We start with a 78-residue minibinder that lays two helices against ribosome-recycling factor from Prochlorococcus marinus. Every structure and every effect on binding here is computed rather than measured.

The target: MKEQEIQSSMNKSVEATQRNFNTIRTGRANASLLDRISVEYYGAETPIKSLASIATVDSQTISIQPFDISCLQAIEKAISMSDLGITPNNDGKVIRINVPPLTEERRKEFCKLASKYAEEGKVALRNIRRDAVDKEKKDEKEGLISIDESRDNQLEIQKFTDKYISLIETKLSEKEKEILKV

The starting binder: PSPRETLFRRIHRLIMRAVARVLREAASGGGISEEEAEEKLEKIRKKFAEAMEKLADFDDEDDPEEMIKELREFLAAL

Predicted complex (target, then binder):
Amino acid sequence: MKEQEIQSSMNKSVEATQRNFNTIRTGRANASLLDRISVEYYGAETPIKSLASIATVDSQTISIQPFDISCLQAIEKAISMSDLGITPNNDGKVIRINVPPLTEERRKEFCKLASKYAEEGKVALRNIRRDAVDKEKKDEKEGLISIDESRDNQLEIQKFTDKYISLIETKLSEKEKEILKV
Amino acid sequence: PSPRETLFRRIHRLIMRAVARVLREAASGGGISEEEAEEKLEKIRKKFAEAMEKLADFDDEDDPEEMIKELREFLAAL
Repeated sequence: MKEQEIQSSMNKSVEATQRNFNTIRTGRANASLLDRISVEYYGAETPIKSLASIATVDSQTISIQPFDISCLQAIEKAISMSDLGITPNNDGKVIRINVPPLTEERRKEFCKLASKYAEEGKVALRNIRRDAVDKEKKDEKEGLISIDESRDNQLEIQKFTDKYISLIETKLSEKEKEILKV
Repeated sequence: PSPRETLFRRIHRLIMRAVARVLREAASGGGISEEEAEEKLEKIRKKFAEAMEKLADFDDEDDPEEMIKELREFLAAL
């Protein structure tokens, strides 16, 4: 029960770190670039991914083929007005966007940003560990648990902390590979 | 056509049939009021939006027949 609460909090920190990594653009074509773009369809804001077939044609090109051709101009406008900074090409049937590659300098810059996010996540994990350890020591001092119980629990808390720090490090490595991949 | 495109067209057809039914009921002399029709249309729009959010995340592990069954049951109950 207490163990589950600590792991849940640590997992939330890892998830938050992953969400920060996802904000870093890699300069390669990926359908996920369009995840947050929507258009109005049948009176509702509707994700482009639900209205079109989206394919990565090559490492820099995304093609977008609407299921309903009447959406074509709305999708083009939504992409053009988005914060992607990419001008769509509309041929009357398919929309294509060309994702510019990152410069080497930009790649280094984004790797530094990813490292910053990872460190922030690790700090959050260490704070959770500190709070949990402090509670164990308080419970021991008040006689609610034995010295042996407190010691065992503190070791388990450290074990969880190391696990989730390692997970952040793994996710950082994966993100760095994405950024540096030409 | 892809599984996602096929599912999109099935959802769209069911929604359009439900909209047409509500409009016919509103137009008939013994049917529903304009206010009742607007309430039903809004429920249909909300259900459509919900279905489109699920379709955006649809993958090979999802069951399209379960999505369609849920939608049919909702629309039949309107």

On the binder's first helix, Phe8 nestles among target Tyr41, Leu51 and Phe67, His12 hydrogen-bonds to target Tyr41, and Ile15, Met16 and Val19 gather around target Tyr42. On the second helix, Phe48 meets both tyrosines, while Met52, Glu53, Leu55 and Ala56 line the target's stretch from Thr46 to Ser50. All mutations are in the binder, and this design is our first running best.

## Step 1: positions 4 and 48

The pair p.Arg4Tyr + p.Phe48Met is predicted to destabilize the complex. Arg4 had hydrogen-bonded to the backbone of target Lys49, and Phe48 had leaned on target Tyr41 and Tyr42. The mutant cannot be placed reliably, so we cannot tell which change matters. We keep the starting design.

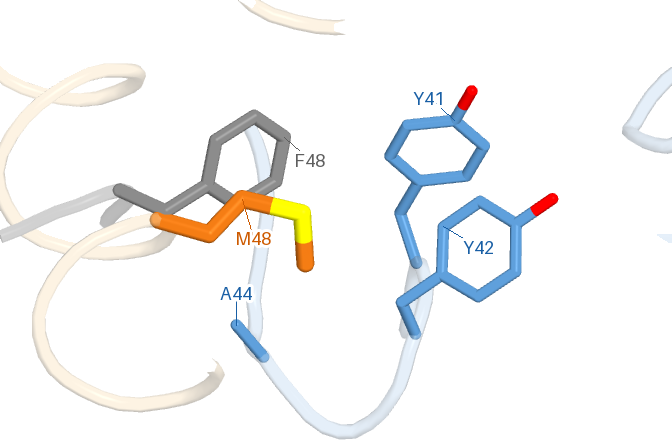
Here is p.Phe48Met beside target Tyr41, Tyr42 and Ala44, with the old side chain gray, the new one orange and the target's residues blue. Each close-up shows one of several predicted models, with close polar atoms joined by dashes; the description keeps to bonds found in a majority of the models.

## Step 2: positions 4, 9 and 16

Next, p.Arg4His + p.Arg9Leu + p.Met16Glu is predicted to be harmless, though no improvement. His4 keeps the bond to target Lys49 and also reaches Phe67. Leu9 gives up arginine's hydrogen bond to the target's Phe67 backbone, Glu16 stays against target Tyr42, and binder Arg45 picks up target Ala44. Gains and losses may cancel, and the running best is unchanged.

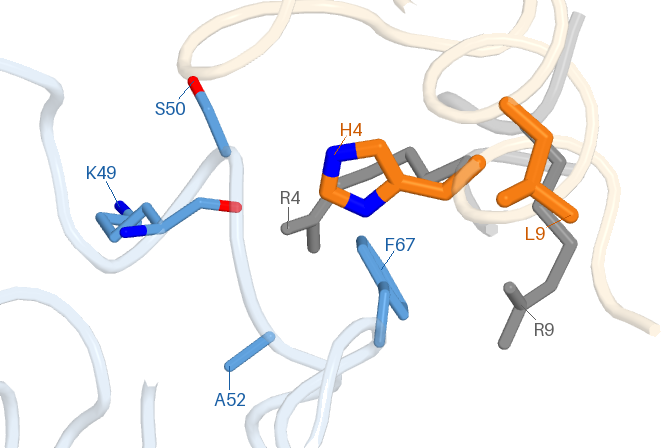
Mutations p.Arg4His + p.Arg9Leu appear with target Lys49, Ser50, Ala52 and Phe67.

## Step 3: positions 44 and 52

With p.Ile44Phe + p.Met52His, the design is predicted to bind more weakly. Ile44 only grazed target Tyr42, but Met52 lay against target Thr46 and Ser50, with a backbone hydrogen bond to the latter. A polar ring may fit poorly where flexible methionine sat, though we have no dependable structure to check. Neither mutation stays.

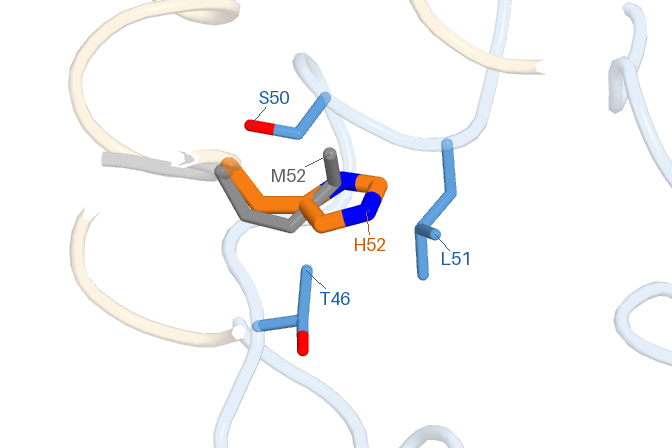
This view shows p.Met52His with target Thr46, Ser50 and Leu51.

## Step 4: positions 16 and 48

The calculation favors p.Met16Arg + p.Phe48Leu. Leu48 retains target Tyr41 and Tyr42 and adds Ala44, while Arg16 only brushes the Tyr42 that methionine rested on. Nearby, binder Phe8 gains target Asp68, Met52 gains target Tyr41, and His12 shifts its packing from target Tyr41 to Tyr42. Perhaps the smaller leucine lets the helices settle, but its effect is not isolated. Both mutations enter the running best.

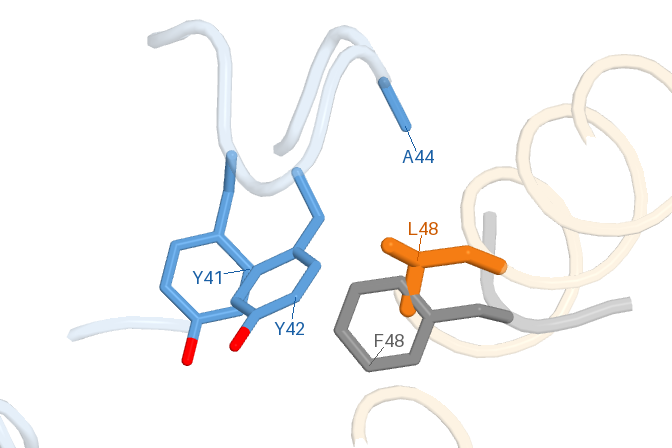
Target Tyr41, Tyr42 and Ala44 are drawn around p.Phe48Leu.

## Step 5: positions 4 and 8

Now p.Arg4Trp + p.Phe8His is predicted to be very harmful, and we leave it behind. Phe8 had been touching target Tyr41, Leu51, Phe67 and Asp68, and a smaller, more polar ring plausibly suits that largely hydrophobic patch badly. Bulky tryptophan also replaces the arginine bonded to target Lys49. No trustworthy arrangement emerges to separate these effects.

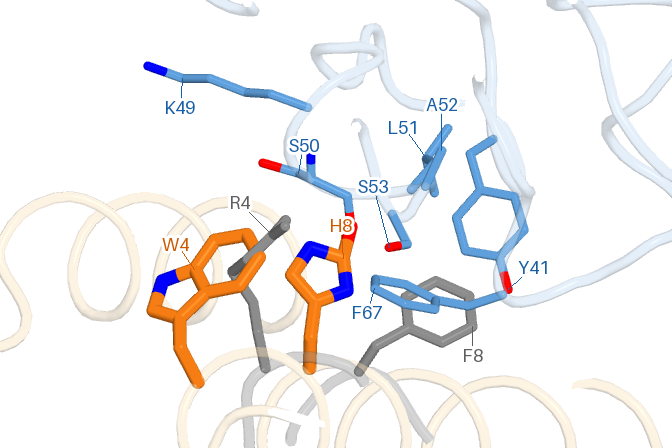
We see p.Arg4Trp + p.Phe8His with target residues including Tyr41, Lys49, Leu51 and Phe67.

## Step 6: positions 9, 12 and 45

The triple p.Arg9Tyr + p.His12Leu + p.Arg45Phe is strongly disfavored by the calculation. Before, Arg9 bonded to the target's Phe67 backbone, His12 bonded to target Tyr41, and Arg45 touched target Gly43. The new contacts are uncertain, but a leucine side chain cannot hydrogen-bond, which is one possible cost. The running best stands.

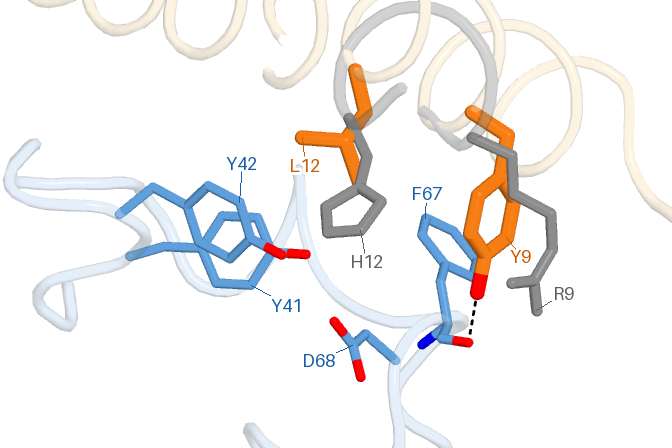
Shown are p.Arg9Tyr + p.His12Leu and target Tyr41, Tyr42, Phe67 and Asp68.

## Step 7: positions 8 and 55

Together, p.Phe8Ile + p.Leu55Thr are predicted to destabilize the complex greatly, and both are dropped. Isoleucine is still hydrophobic, so the patch between target Tyr41 and Phe67 may need the reach and flat face of a ring. However, threonine also shortens the side chain that covered target Ser50, and the mutant's placement is too doubtful to decide between them.

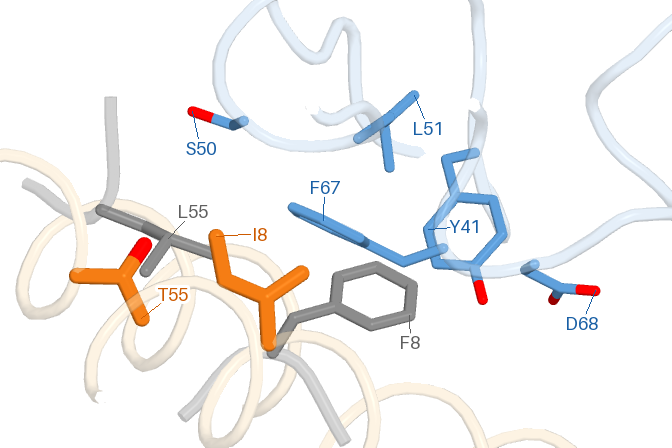
The pair p.Phe8Ile + p.Leu55Thr is pictured with target Tyr41, Ser50, Leu51, Phe67 and Asp68.

## Step 8: positions 9 and 19

Carrying p.Arg9Phe + p.Val19Ile, the binder is predicted to bind more tightly. Position 9 trades its hydrogen bond to the backbone of target Phe67 for packing against that residue. Ile19, one carbon larger than valine, reaches target Tyr42, which Val19 was no longer holding. Burying more nonpolar surface at these aromatic residues could explain the gain. We carry both forward.

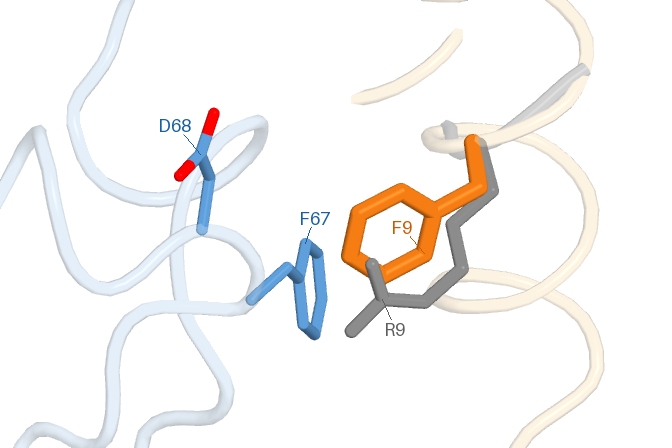
This close-up shows p.Arg9Phe with target Phe67 and Asp68.

## Step 9: positions 24 and 51

The calculation is indifferent to p.Arg24Phe + p.Ala51Ile. Neither position keeps in contact with the target, before or after, which probably explains why the added hydrophobic bulk achieves little. Binder Ile15 does regain target Tyr42, without evident benefit. The running best stays as it is.

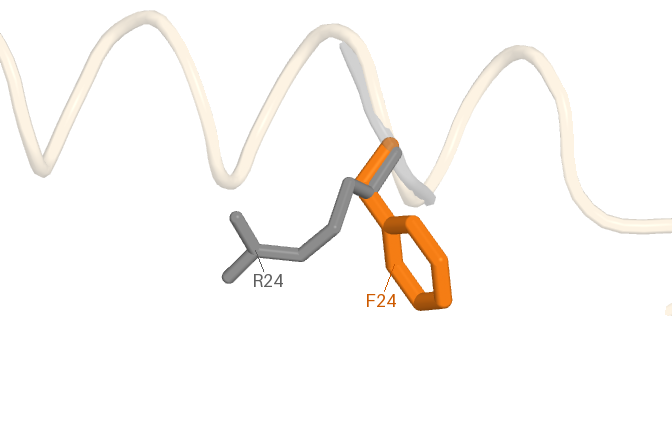
Here p.Arg24Phe appears with no target residue near enough to draw.

## Step 10: positions 8, 12 and 56

Much weaker binding is predicted for p.Phe8Val + p.His12Val + p.Ala56Ser, so we discard it. The valines remove both the ring beside target Leu51 and Phe67 and the hydrogen bond to target Tyr41. Serine adds a hydroxyl where alanine met target Pro47. Any of these could hurt, and the modelled complex is too uncertain to say more.

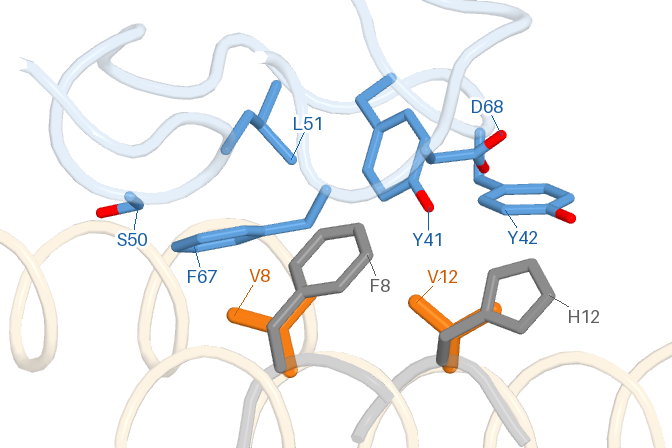
Mutations p.Phe8Val + p.His12Val are shown with target residues including Tyr41, Tyr42, Leu51 and Phe67.

## Step 11: positions 9 and 48

For p.Phe9Val + p.Leu48Ile, predicted binding is about the same. Val9 loses target Phe67, while Ile48 holds target Tyr41 and Ala44 and recovers Tyr42. Binder His12 now lies against target Tyr41, and Arg4 touches target Phe67 but loses its bond to Lys49, sitting near that lysine's like charge. Phe9 thus seems dispensable, at least with these compensations. We retain Phe9 and Leu48.

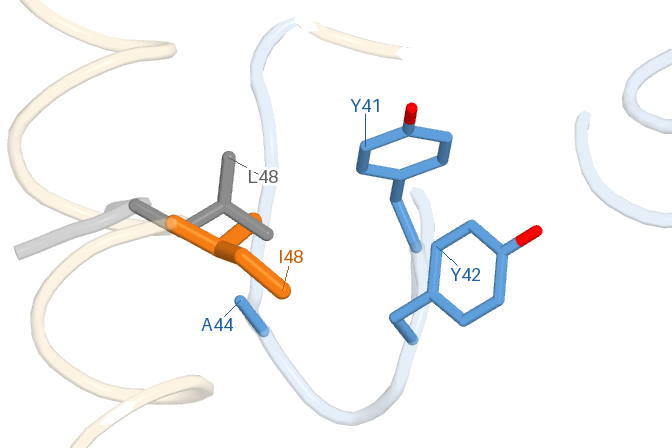
Target Tyr41, Tyr42 and Ala44 accompany p.Leu48Ile.

## Step 12: positions 38 and 49

The combination p.Glu38Ala + p.Ala49Gly is predicted to be neutral. Position 38 makes no lasting target contact either way. Ala49 skimmed target Ala44 and Glu45, and glycine skims only Ala44. Binder Arg45 gains target Ala44 and a hydrogen bond to the Gly43 backbone, and Leu48 regains target Tyr42, yet these extra contacts bring no clear advantage. Neither mutation is adopted.

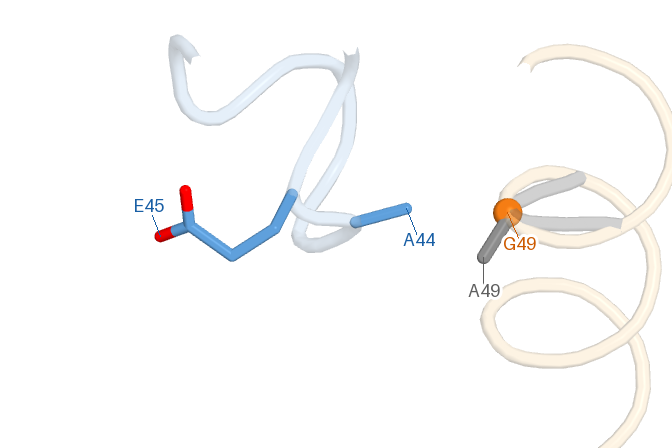
We see p.Ala49Gly beside target Ala44 and Glu45.

## Step 13: positions 5 and 8

The calculation heavily disfavors p.Glu5Val + p.Phe8Gln. Both original residues lay against target Phe67, and Phe8 also reached target Tyr41, Leu51 and Asp68. Polar glutamine is probably a poor substitute for that ring, although the new contacts cannot be read with confidence and Val5 may contribute. The running best holds.

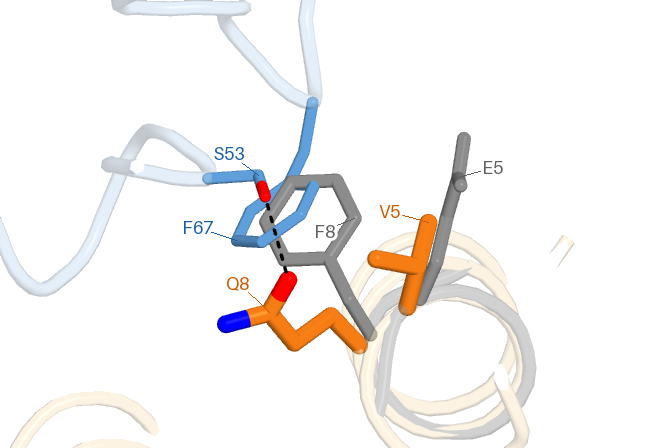
With the old binder laid onto the new pose, p.Glu5Val + p.Phe8Gln is shown with target Ser53 and Phe67.

## Step 14: positions 12, 21 and 49

The set p.His12Gln + p.Arg21Glu + p.Ala49Gly is predicted to be helpful. Gln12 gives up histidine's packing with target Tyr42 but hydrogen-bonds to both Tyr41 and Asp68, as suits an amide that can donate and accept. Position 21 remains off the interface, and Gly49, like alanine, lightly touches target Ala44 and Glu45. The new bond is an appealing explanation, but it is not tested alone. All three mutations are kept.

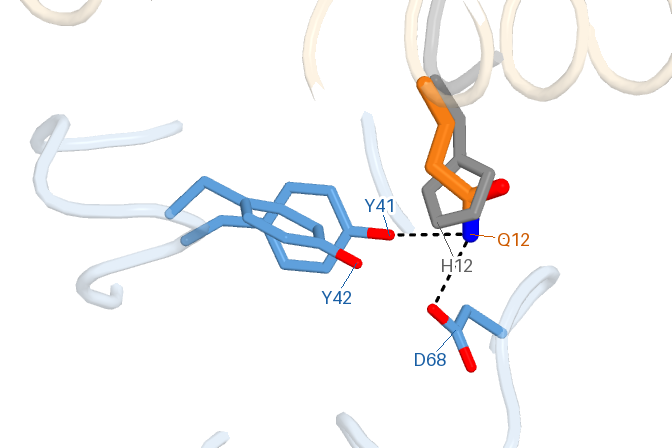
Here is p.His12Gln with target Tyr41, Tyr42 and Asp68.

## The resulting design

The overall best carries p.Arg9Phe + p.His12Gln + p.Met16Arg + p.Val19Ile + p.Arg21Glu + p.Phe48Leu + p.Ala49Gly. It is predicted to bind far more tightly than the start, through a confidently modelled interface in which Arg16 now hydrogen-bonds to target Tyr42.

Its sequence: PSPRETLFFRIQRLIRRAIAEVLREAASGGGISEEEAEEKLEKIRKKLGEAMEKLADFDDEDDPEEMIKELREFLAAL

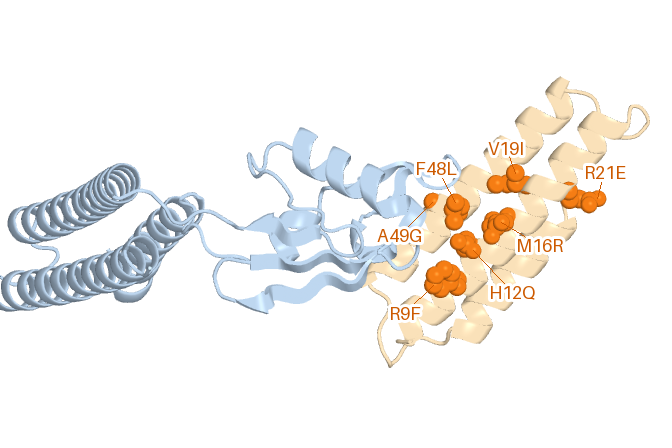
The whole final complex shows the target in pale blue, the binder in pale orange and the side chains that differ from the start as orange spheres.

So what does this target want? The predictions favor phenylalanine at binder position 8, set among target Tyr41, Leu51 and Phe67. Every design that replaces it fares far worse, although each also carries other mutations. They favor a hydrogen-bonding side chain at 12, with glutamine linking target Tyr41 and Asp68. Around target Tyr42, they favor Ile19 and Arg16 together with leucine or isoleucine at 48. Phe9 suits target Phe67, though that position is more forgiving, and binder Met52, Leu55 and Ala56 remain as cover for target Pro47 and Ser50.

With the same caution about combined mutations, the predictions argue against smaller or polar residues at 8, aliphatic residues at 12, tyrosine or tryptophan at 4, and histidine at 52. They show no reward for hydrophobic bulk that never reaches the target.